# Substitutions in a nanobody designed against an allophanate hydrolase C-terminal domain-containing protein

The target is an allophanate hydrolase C-terminal domain-containing protein, or possibly one domain of it.

Target sequence: MTDKPEKITVFICGSALRGQPDNQNLQDADFLGAAATAPIYRLHAVKDGWHPGIYEVETGGISIPGELYAMTPEQYEYLKDNEPPHMYPHAVQLGDGGTAIAFLYPKDLIDEYGWPDISTHGGWAAYKAATV

Starting nanobody (numbered sequentially, not by an antibody scheme): QVQLVESGGGVVQPGRSLRLSCAASGFIFSIIDMGWYRQAPGKQRELVASIYTALPERNYADSVKGRFTISRDNSKNTMYLQMNSLKPEDTAVYYCARLRYRPLTDEYVPDYWGQGTQVTVSS

In silico complex, binder last:
Amino acid sequence: MTDKPEKITVFICGSALRGQPDNQNLQDADFLGAAATAPIYRLHAVKDGWHPGIYEVETGGISIPGELYAMTPEQYEYLKDNEPPHMYPHAVQLGDGGTAIAFLYPKDLIDEYGWPDISTHGGWAAYKAATV
Amino acid sequence: QVQLVESGGGVVQPGRSLRLSCAASGFIFSIIDMGWYRQAPGKQRELVASIYTALPERNYADSVKGRFTISRDNSKNTMYLQMNSLKPEDTAVYYCARLRYRPLTDEYVPDYWGQGTQVTVSS
């Protein structure tokens, strides 16, 4: 009878961005535009820059630039199933006051392994472009 | 300062309904997981229901499934617990809690509690 899948607004800030290697993991999701988080996050380079790791902080956060997509539940599950290990979905606050789902990374793992803080590079794409 | 304030408790007869509210302040409610707990006299505090920001499903204790419904209104920074078909066994102090997700252990752990609201179901 009814076929009204609720779309999920997802914030992408790493390897699935347009122009990055994993953009195909978004499949044909509707691109909603460029966006940024509220300034309450930090961004790290996990495993020598394999993928980003982001987490919320109480102080000293930055706005992480990225992109918004509207995804069906099927598209969202595919993306979730193809994320690197330990990435987990969580709501994030956007700079405009809205919310979206993003994939966060456990701060405890960043602390344990010492993955570099790259929050001052202006986002994942800028970081990758600057890395030799 | 994180504050969680429960309301809506009271004394009711078996089979009746109550709706609890939890007004939240001091944090960005829309991105935080929340739960309802209860503690009956002489018992440990137990999870009743929880609601998540990144998952569509709710979690319920077996003893309340089908009778209780958790919900939230992010525009009002408020979580609710609709309690239908109340039984004397539901008598307890009900607490609102803010939850922190521990991804490495897949656990939701309370980090702040409200003051509690008494629910008494008796004839």

All structures and binding effects described here are computed predictions, and none has been verified by measurement.

Round 1. The likely effect of P to G at position 103, in the binder's CDR3, is that binding gets much stronger. The proline rests against target Y88 and P106, whereas the glycine makes a backbone hydrogen bond to target D108. Elsewhere, binder D33 and T53 gain hydrogen bonds to target H90 and the A91 backbone, respectively, and binder A54 reaches target I101. Removing the rigid ring may let the loop, and with it the whole binding face, settle more closely. This variant becomes the template.

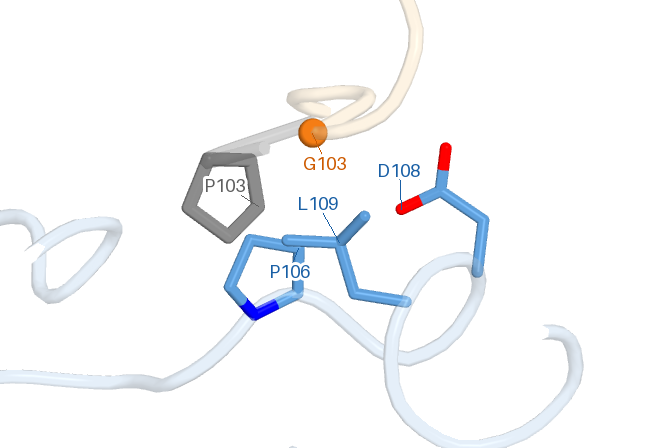
P to G at position 103 near target P106, D108 and L109, with the old binder laid onto the new pose (old side chain gray, new orange, target residues blue). In every panel, a dashed line is a polar contact in that particular model; the description keeps to bonds found in a majority of the models.

Round 2. Against the template, Y to F at position 101, R to H at 102 and L to K at 104 are predicted to leave a far poorer binder. In the template's CDR3, Y101 lies against target Y88 and P106, R102 forms a salt bridge with target D108, and L104 covers target D108, L109 and E112. The variant cannot be placed reliably on the target, so the loss cannot be traced to any one contact. The template is kept.

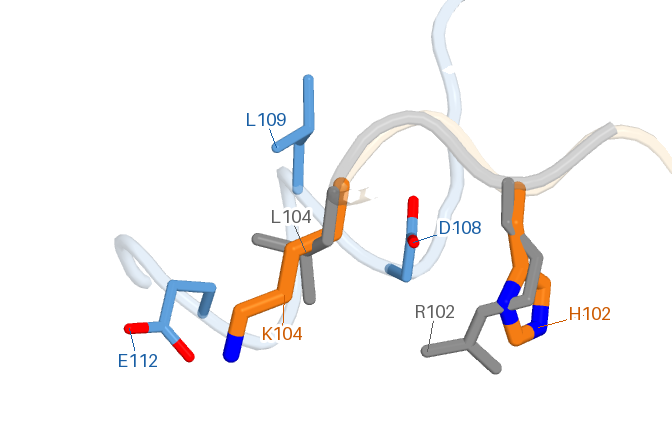
L to K at position 104 and R to H at 102, overlaid on the earlier pose beside target D108, L109 and E112.

Round 3. For the variant with I to S at position 32, in CDR1, the modelled interface binds better. The isoleucine only grazes target E56, and the serine has no stable partner, but binder R100 gains a salt bridge with E56. A small polar side chain plausibly leaves this carboxylate more accessible to the arginine. The substitution is carried forward.

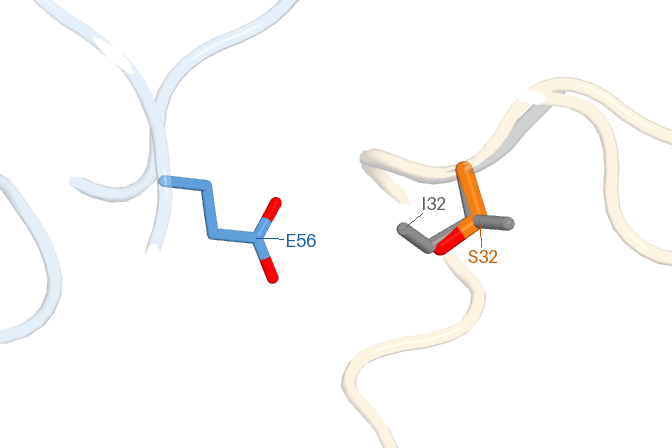
I to S at position 32, with target E56.

Round 4. Changing S to R at position 30 is expected to leave a much weaker binder. This CDR1 serine sits at the fringe of target A91, Q93 and T99, and the variant has no dependable bound structure. A long, charged side chain may not fit so near the target strand, though there are no new contacts to confirm this. The template retains S30.

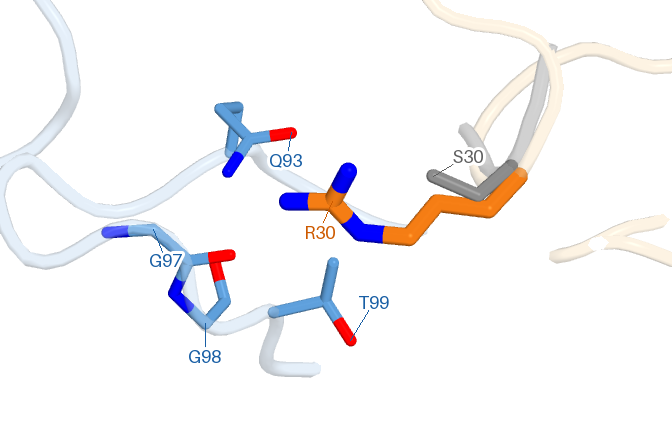
S to R at position 30, overlaid on the earlier pose beside target Q93, G97, G98 and T99.

Round 5. The predicted effect of I to V at position 31 is that binding gets neither appreciably stronger nor weaker. Both side chains lie along target A91, V92 and Q93, and valine also touches target T99. This stretch of strand appears to accept either branched hydrophobic residue from CDR1. The template is unchanged.

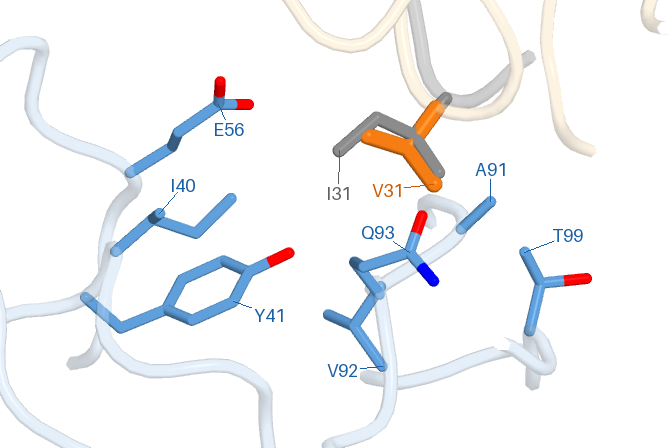
I to V at position 31, with target A91, V92, Q93, T99 and their neighbors.

Round 6. Relative to the template, L to F at position 55, in CDR2, is predicted to leave binding about the same. The leucine skims target P89, while the phenylalanine rests on target I8 and Y76. These are suitable partners for an aromatic ring, so the contacts do not explain the lack of benefit. L55 stays.

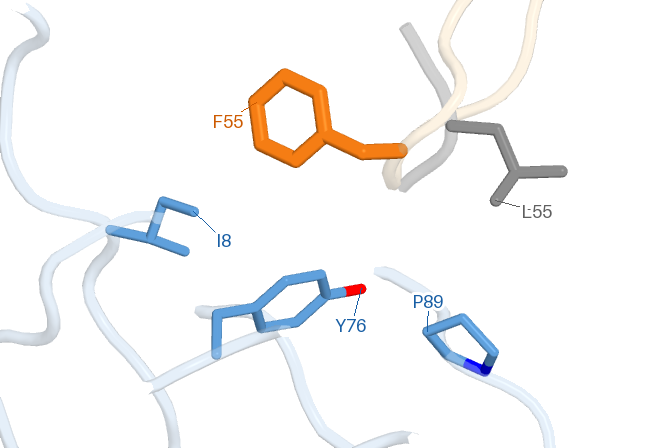
L to F at position 55, with target I8, Y76 and P89.

Round 7. With G to M at position 103, the modelled interface binds far worse. Methionine keeps the backbone hydrogen bond to target D108 and adds contacts with target H86 and P106. However, binder Y101 leaves target P106, binder R102 loses its salt bridge to target D108, and binder L104 leaves target L109. A side chain here seems to displace the surrounding loop, consistent with the advantage of glycine over proline. The template keeps G103.

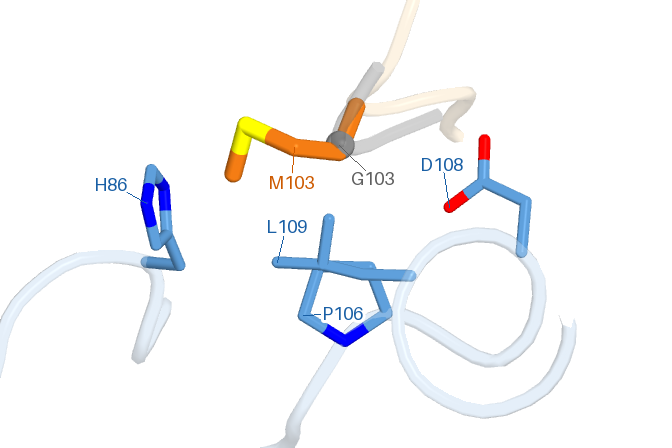
G to M at position 103, with target H86, P106, D108 and L109.

Round 8. Swapping I to M at position 31, E to R at 57 and Y to D at 112 is expected to give a stronger binder. Binder M31 still lies on target A91, V92 and Q93 and adds a backbone hydrogen bond to target H90. Binder position 57 has no stable contact before or after, and position 112 gives up a marginal one with target E58. Binder L55 now settles against target I8 and Y76, with a backbone hydrogen bond to the latter, while the links from binder D33 to target H90 and binder R100 to target E56 disappear. Closer seating of CDR1 and CDR2 may outweigh these losses, but no single substitution can be credited. All three enter the template.

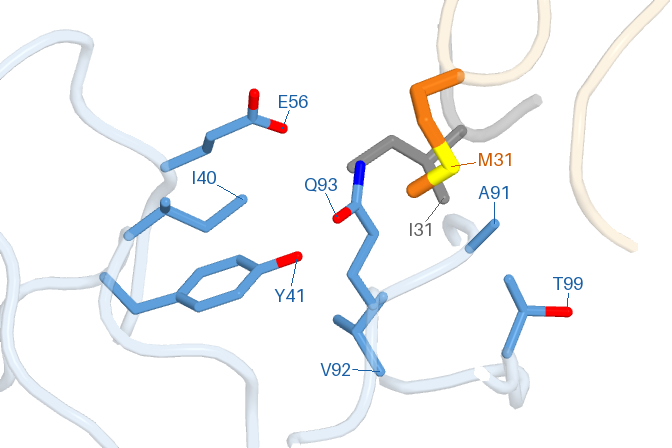
I to M at position 31, with target A91, V92, Q93 and surrounding residues.

Round 9. The computed effect of D to T at position 33, L to I at 104 and D to Q at 106 is that binding gets much weaker. In the template, D33 brushes target H90, L104 engages the helical target residues D108, L109 and E112, and D106 hydrogen-bonds to target H86. No trustworthy complex emerges for the variant. Disturbing two CDR3 contact points at once is a possible cause, although position 33 may also contribute. The template stands.

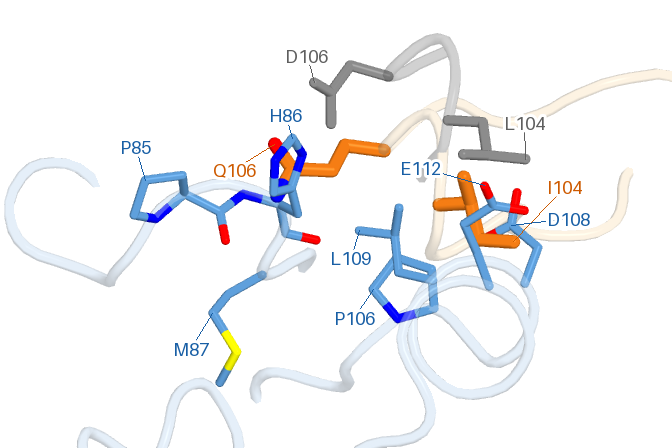
L to I at position 104 and D to Q at 106, overlaid on the earlier pose near target H86, D108, L109 and E112.

Round 10. Against the template, M to L at position 31, Y to I at 101 and R to H at 102 are predicted to leave a poorer binder. Binder L31 loses target Q93, while binder I101 keeps the tyrosine's partners, target Y88 and P106. Histidine, shorter than arginine and mostly uncharged, replaces the salt bridge to target D108 with a faint contact. Binder L104 also loses its hold on D108, and binder L55 leaves target I101. A looser grip on D108 may contribute, but the substitutions are not separated. None is retained.

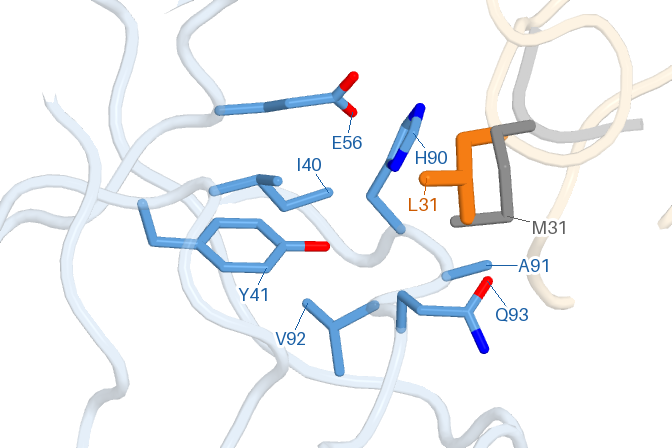
M to L at position 31, with target H90, A91, V92, Q93 and nearby residues.

Round 11. For the variant with I to Y at position 28, T to E at 53 and L to K at 104, the interface is predicted to bind far worse. Several polar contacts appear, including a hydrogen bond from binder Y28 to target Q93 and a salt bridge from binder K104 to target E112. Yet the leucine's packing on the target helix is gone, and binder E53 hydrogen-bonds to target A91 through its backbone without the threonine's close fit. Binder A54 also leaves target P89 and H90, and binder M31 loses its bond to H90. The added polar pairs apparently fail to repay the lost packing. The template is kept.

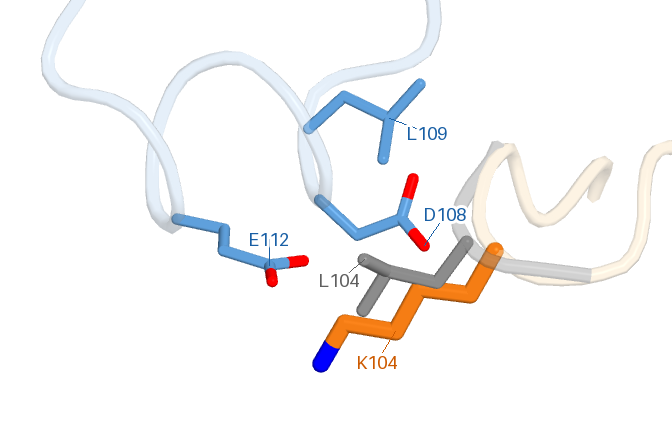
L to K at position 104, with target D108, L109 and E112.

Round 12. Changing A to I at position 54, in CDR2, is expected to leave a much weaker binder. Both residues touch target P89, H90 and I101. With isoleucine, however, binder L55 loses target I8 and its hydrogen bond to target Y76, and binder M31 loses its bond to target H90. The extra bulk probably wedges neighboring residues away, and gains elsewhere, such as a salt bridge from binder R98 to target E58, do not appear to compensate. A54 stays.

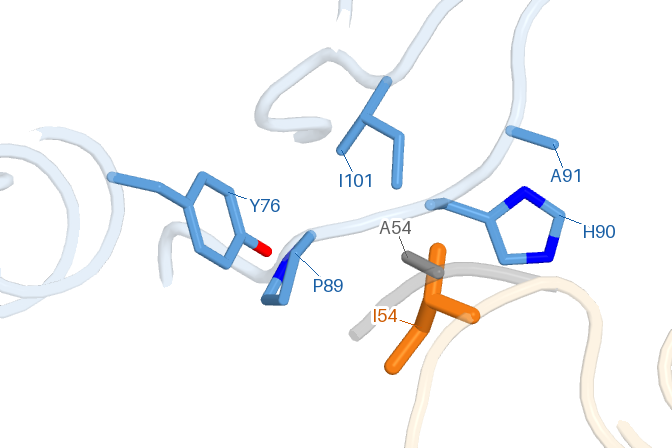
A to I at position 54, with target Y76, P89, H90, A91 and I101.

Round 13. The predicted effect of D to T at position 33, G to N at 103 and L to K at 104 is that binding gets far weaker. Template G103 and L104 both make backbone hydrogen bonds to target D108, whereas the variant finds no convincing placement. The result fits a preference for glycine at 103 and an uncharged residue at 104, but isolates neither. The template is unchanged.

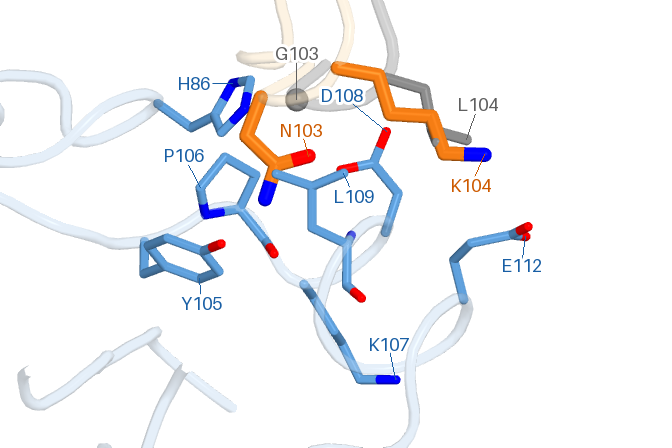
G to N at position 103 and L to K at 104, overlaid on the earlier pose near target H86, P106, D108, L109 and E112.

Round 14. Compared with the template, R to Q at position 102, L to Y at 104 and Y to W at 108 are predicted to leave an about equally good binder. Glutamine gives up the salt bridge to target D108, and binder Y104 keeps only the backbone hydrogen bond to that residue. In exchange, binder W108 rests on target Y88, which the tyrosine hardly reaches, and binder D33 regains its bond to target H90. Gains may offset losses, so R102 and L104 are replaceable in at least this combination. The variant is not adopted.

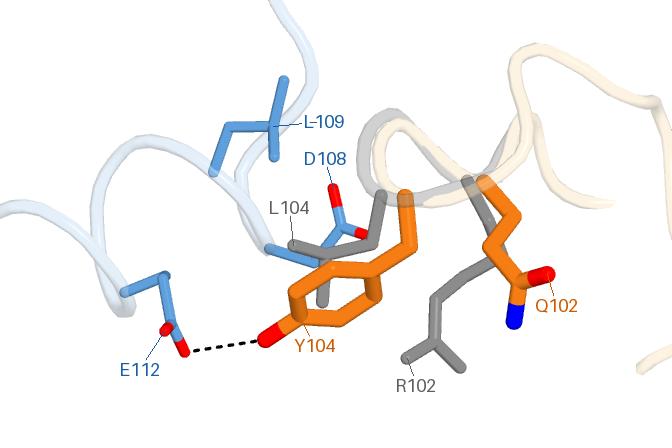
L to Y at position 104 and R to Q at 102, with target D108, L109 and E112.

Round 15. With D to G at position 33, T to Y at 53 and L to H at 104, the modelled interface binds far worse. Template T53 fits against target A91 and hydrogen-bonds to its backbone, D33 borders target H90, and L104 lies on the target helix. Tyrosine may be too large for the threonine's place, but the variant's orientation is too uncertain to assign a cause. The template stands.

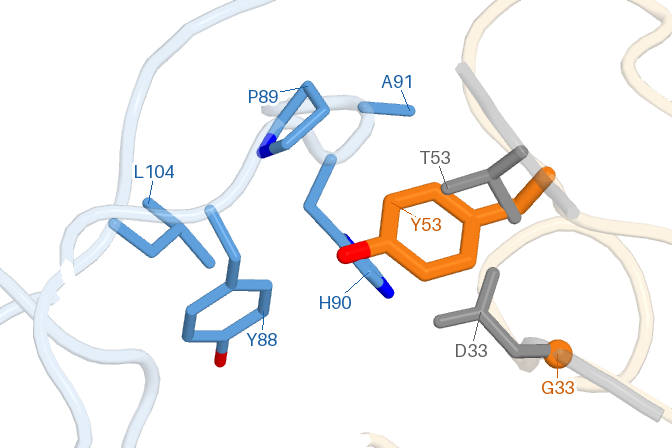
T to Y at position 53 and D to G at 33, overlaid on the earlier pose near target Y88, P89, H90 and A91.

Round 16. Swapping M to W at position 31 is expected to give a much weaker binder. Tryptophan keeps target Q93 and the backbone bond to target H90, and reaches target I40, but no longer lies on A91 and V92. Binder L55 and D106 also lose packing against target I101 and H86, respectively. The rigid indole seems too bulky for a site that accommodates valine, isoleucine and methionine. M31 is retained.

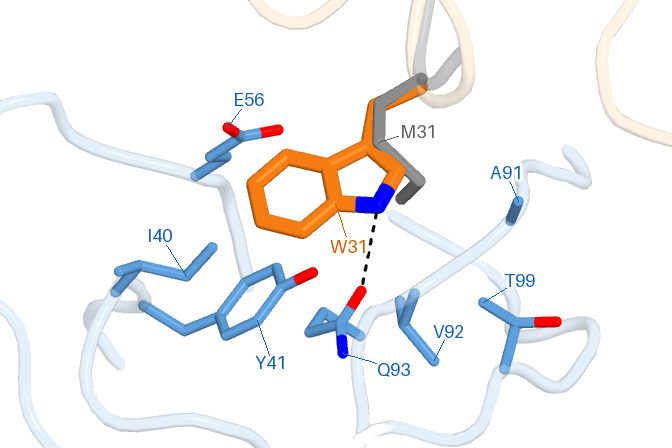
M to W at position 31, with target I40, A91, V92, Q93 and their neighbors.

Round 17. The computed effect of Y to S at position 108, in CDR3, is that binding gets much weaker. The tyrosine makes only glancing contact with target Y88 and P89, yet the serine variant has no reliable binding mode. These contacts do not explain so large a loss, and the ring may instead support the shape of CDR3. The template keeps Y108.

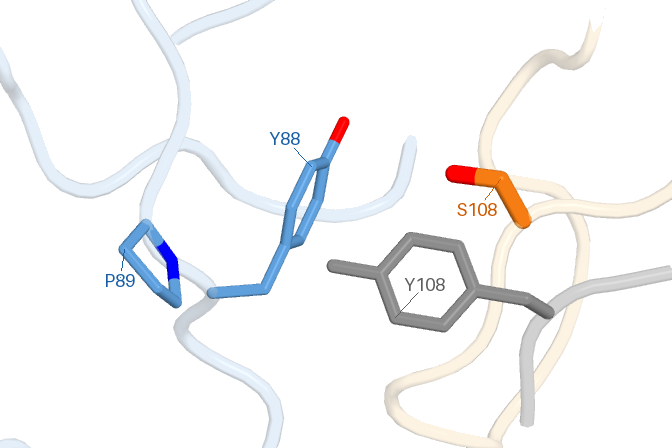
Y to S at position 108, overlaid on the earlier pose beside target Y88 and P89.

Round 18. Against the template, T to L at position 53 is predicted to leave a far poorer binder. Leucine still touches target A91 but has no hydroxyl to bond with its backbone. Binder A54 loses target H90, and binder L55 loses target I101. Threonine's small size and hydrogen bond probably both help seat CDR2. The substitution is not kept.

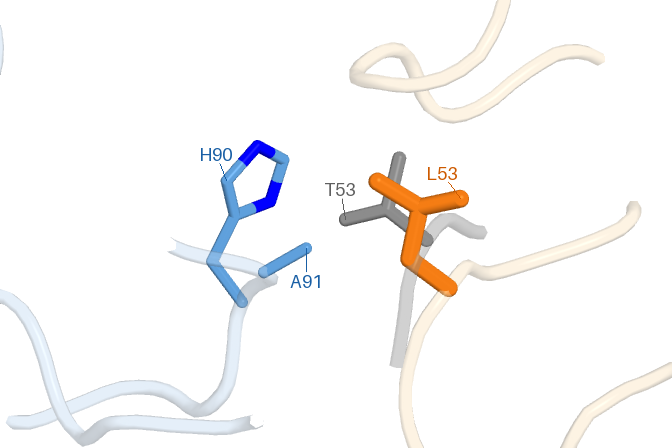
T to L at position 53, with target H90 and A91.

The best design is the template from round 8, which is predicted to bind far better than the starting nanobody. It carries I to M at position 31, I to S at 32, E to R at 57, P to G at 103 and Y to D at 112.

Final sequence: QVQLVESGGGVVQPGRSLRLSCAASGFIFSMSDMGWYRQAPGKQRELVASIYTALPRRNYADSVKGRFTISRDNSKNTMYLQMNSLKPEDTAVYYCARLRYRGLTDEYVPDDWGQGTQVTVSS

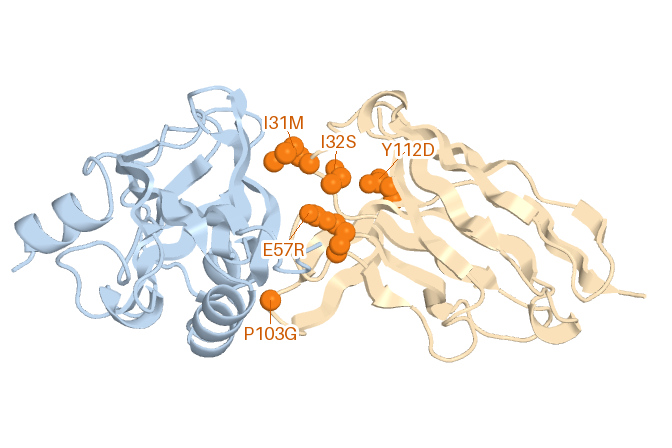
The final complex, with the target pale blue, the binder pale orange and side chains that differ from the start as orange spheres.

The predictions favor a binder that fits closely against two parts of this target. Along the target strand from P89 to Q93, they favor a moderately sized hydrophobic residue at binder position 31, a threonine at 53 to bond with the backbone, and a small alanine at 54. Beside these, binder L55 covers target I8, Y76 and I101, and serine is preferred to isoleucine at 32.

Around target Y88, H86 and the helix bearing D108, the predictions favor glycine at binder position 103, whose backbone joins that of 104 in bonding to D108. Binder Y101 and L104 supply packing, and R102 and D106 supply polar contacts, although 102 and 104 tolerate glutamine and tyrosine together when 108 is tryptophan. An aromatic residue at binder position 108 is favored even where it makes little contact.

The predictions disfavor arginine at binder position 30, tryptophan at 31, larger side chains at 53, 54 or 103, and serine at 108. Every combination containing lysine at 104 or a replacement for D33 also fares badly, though neither change is tested alone. Across the series, added contacts tend not to improve predicted binding when they cost the neighboring residues their fit.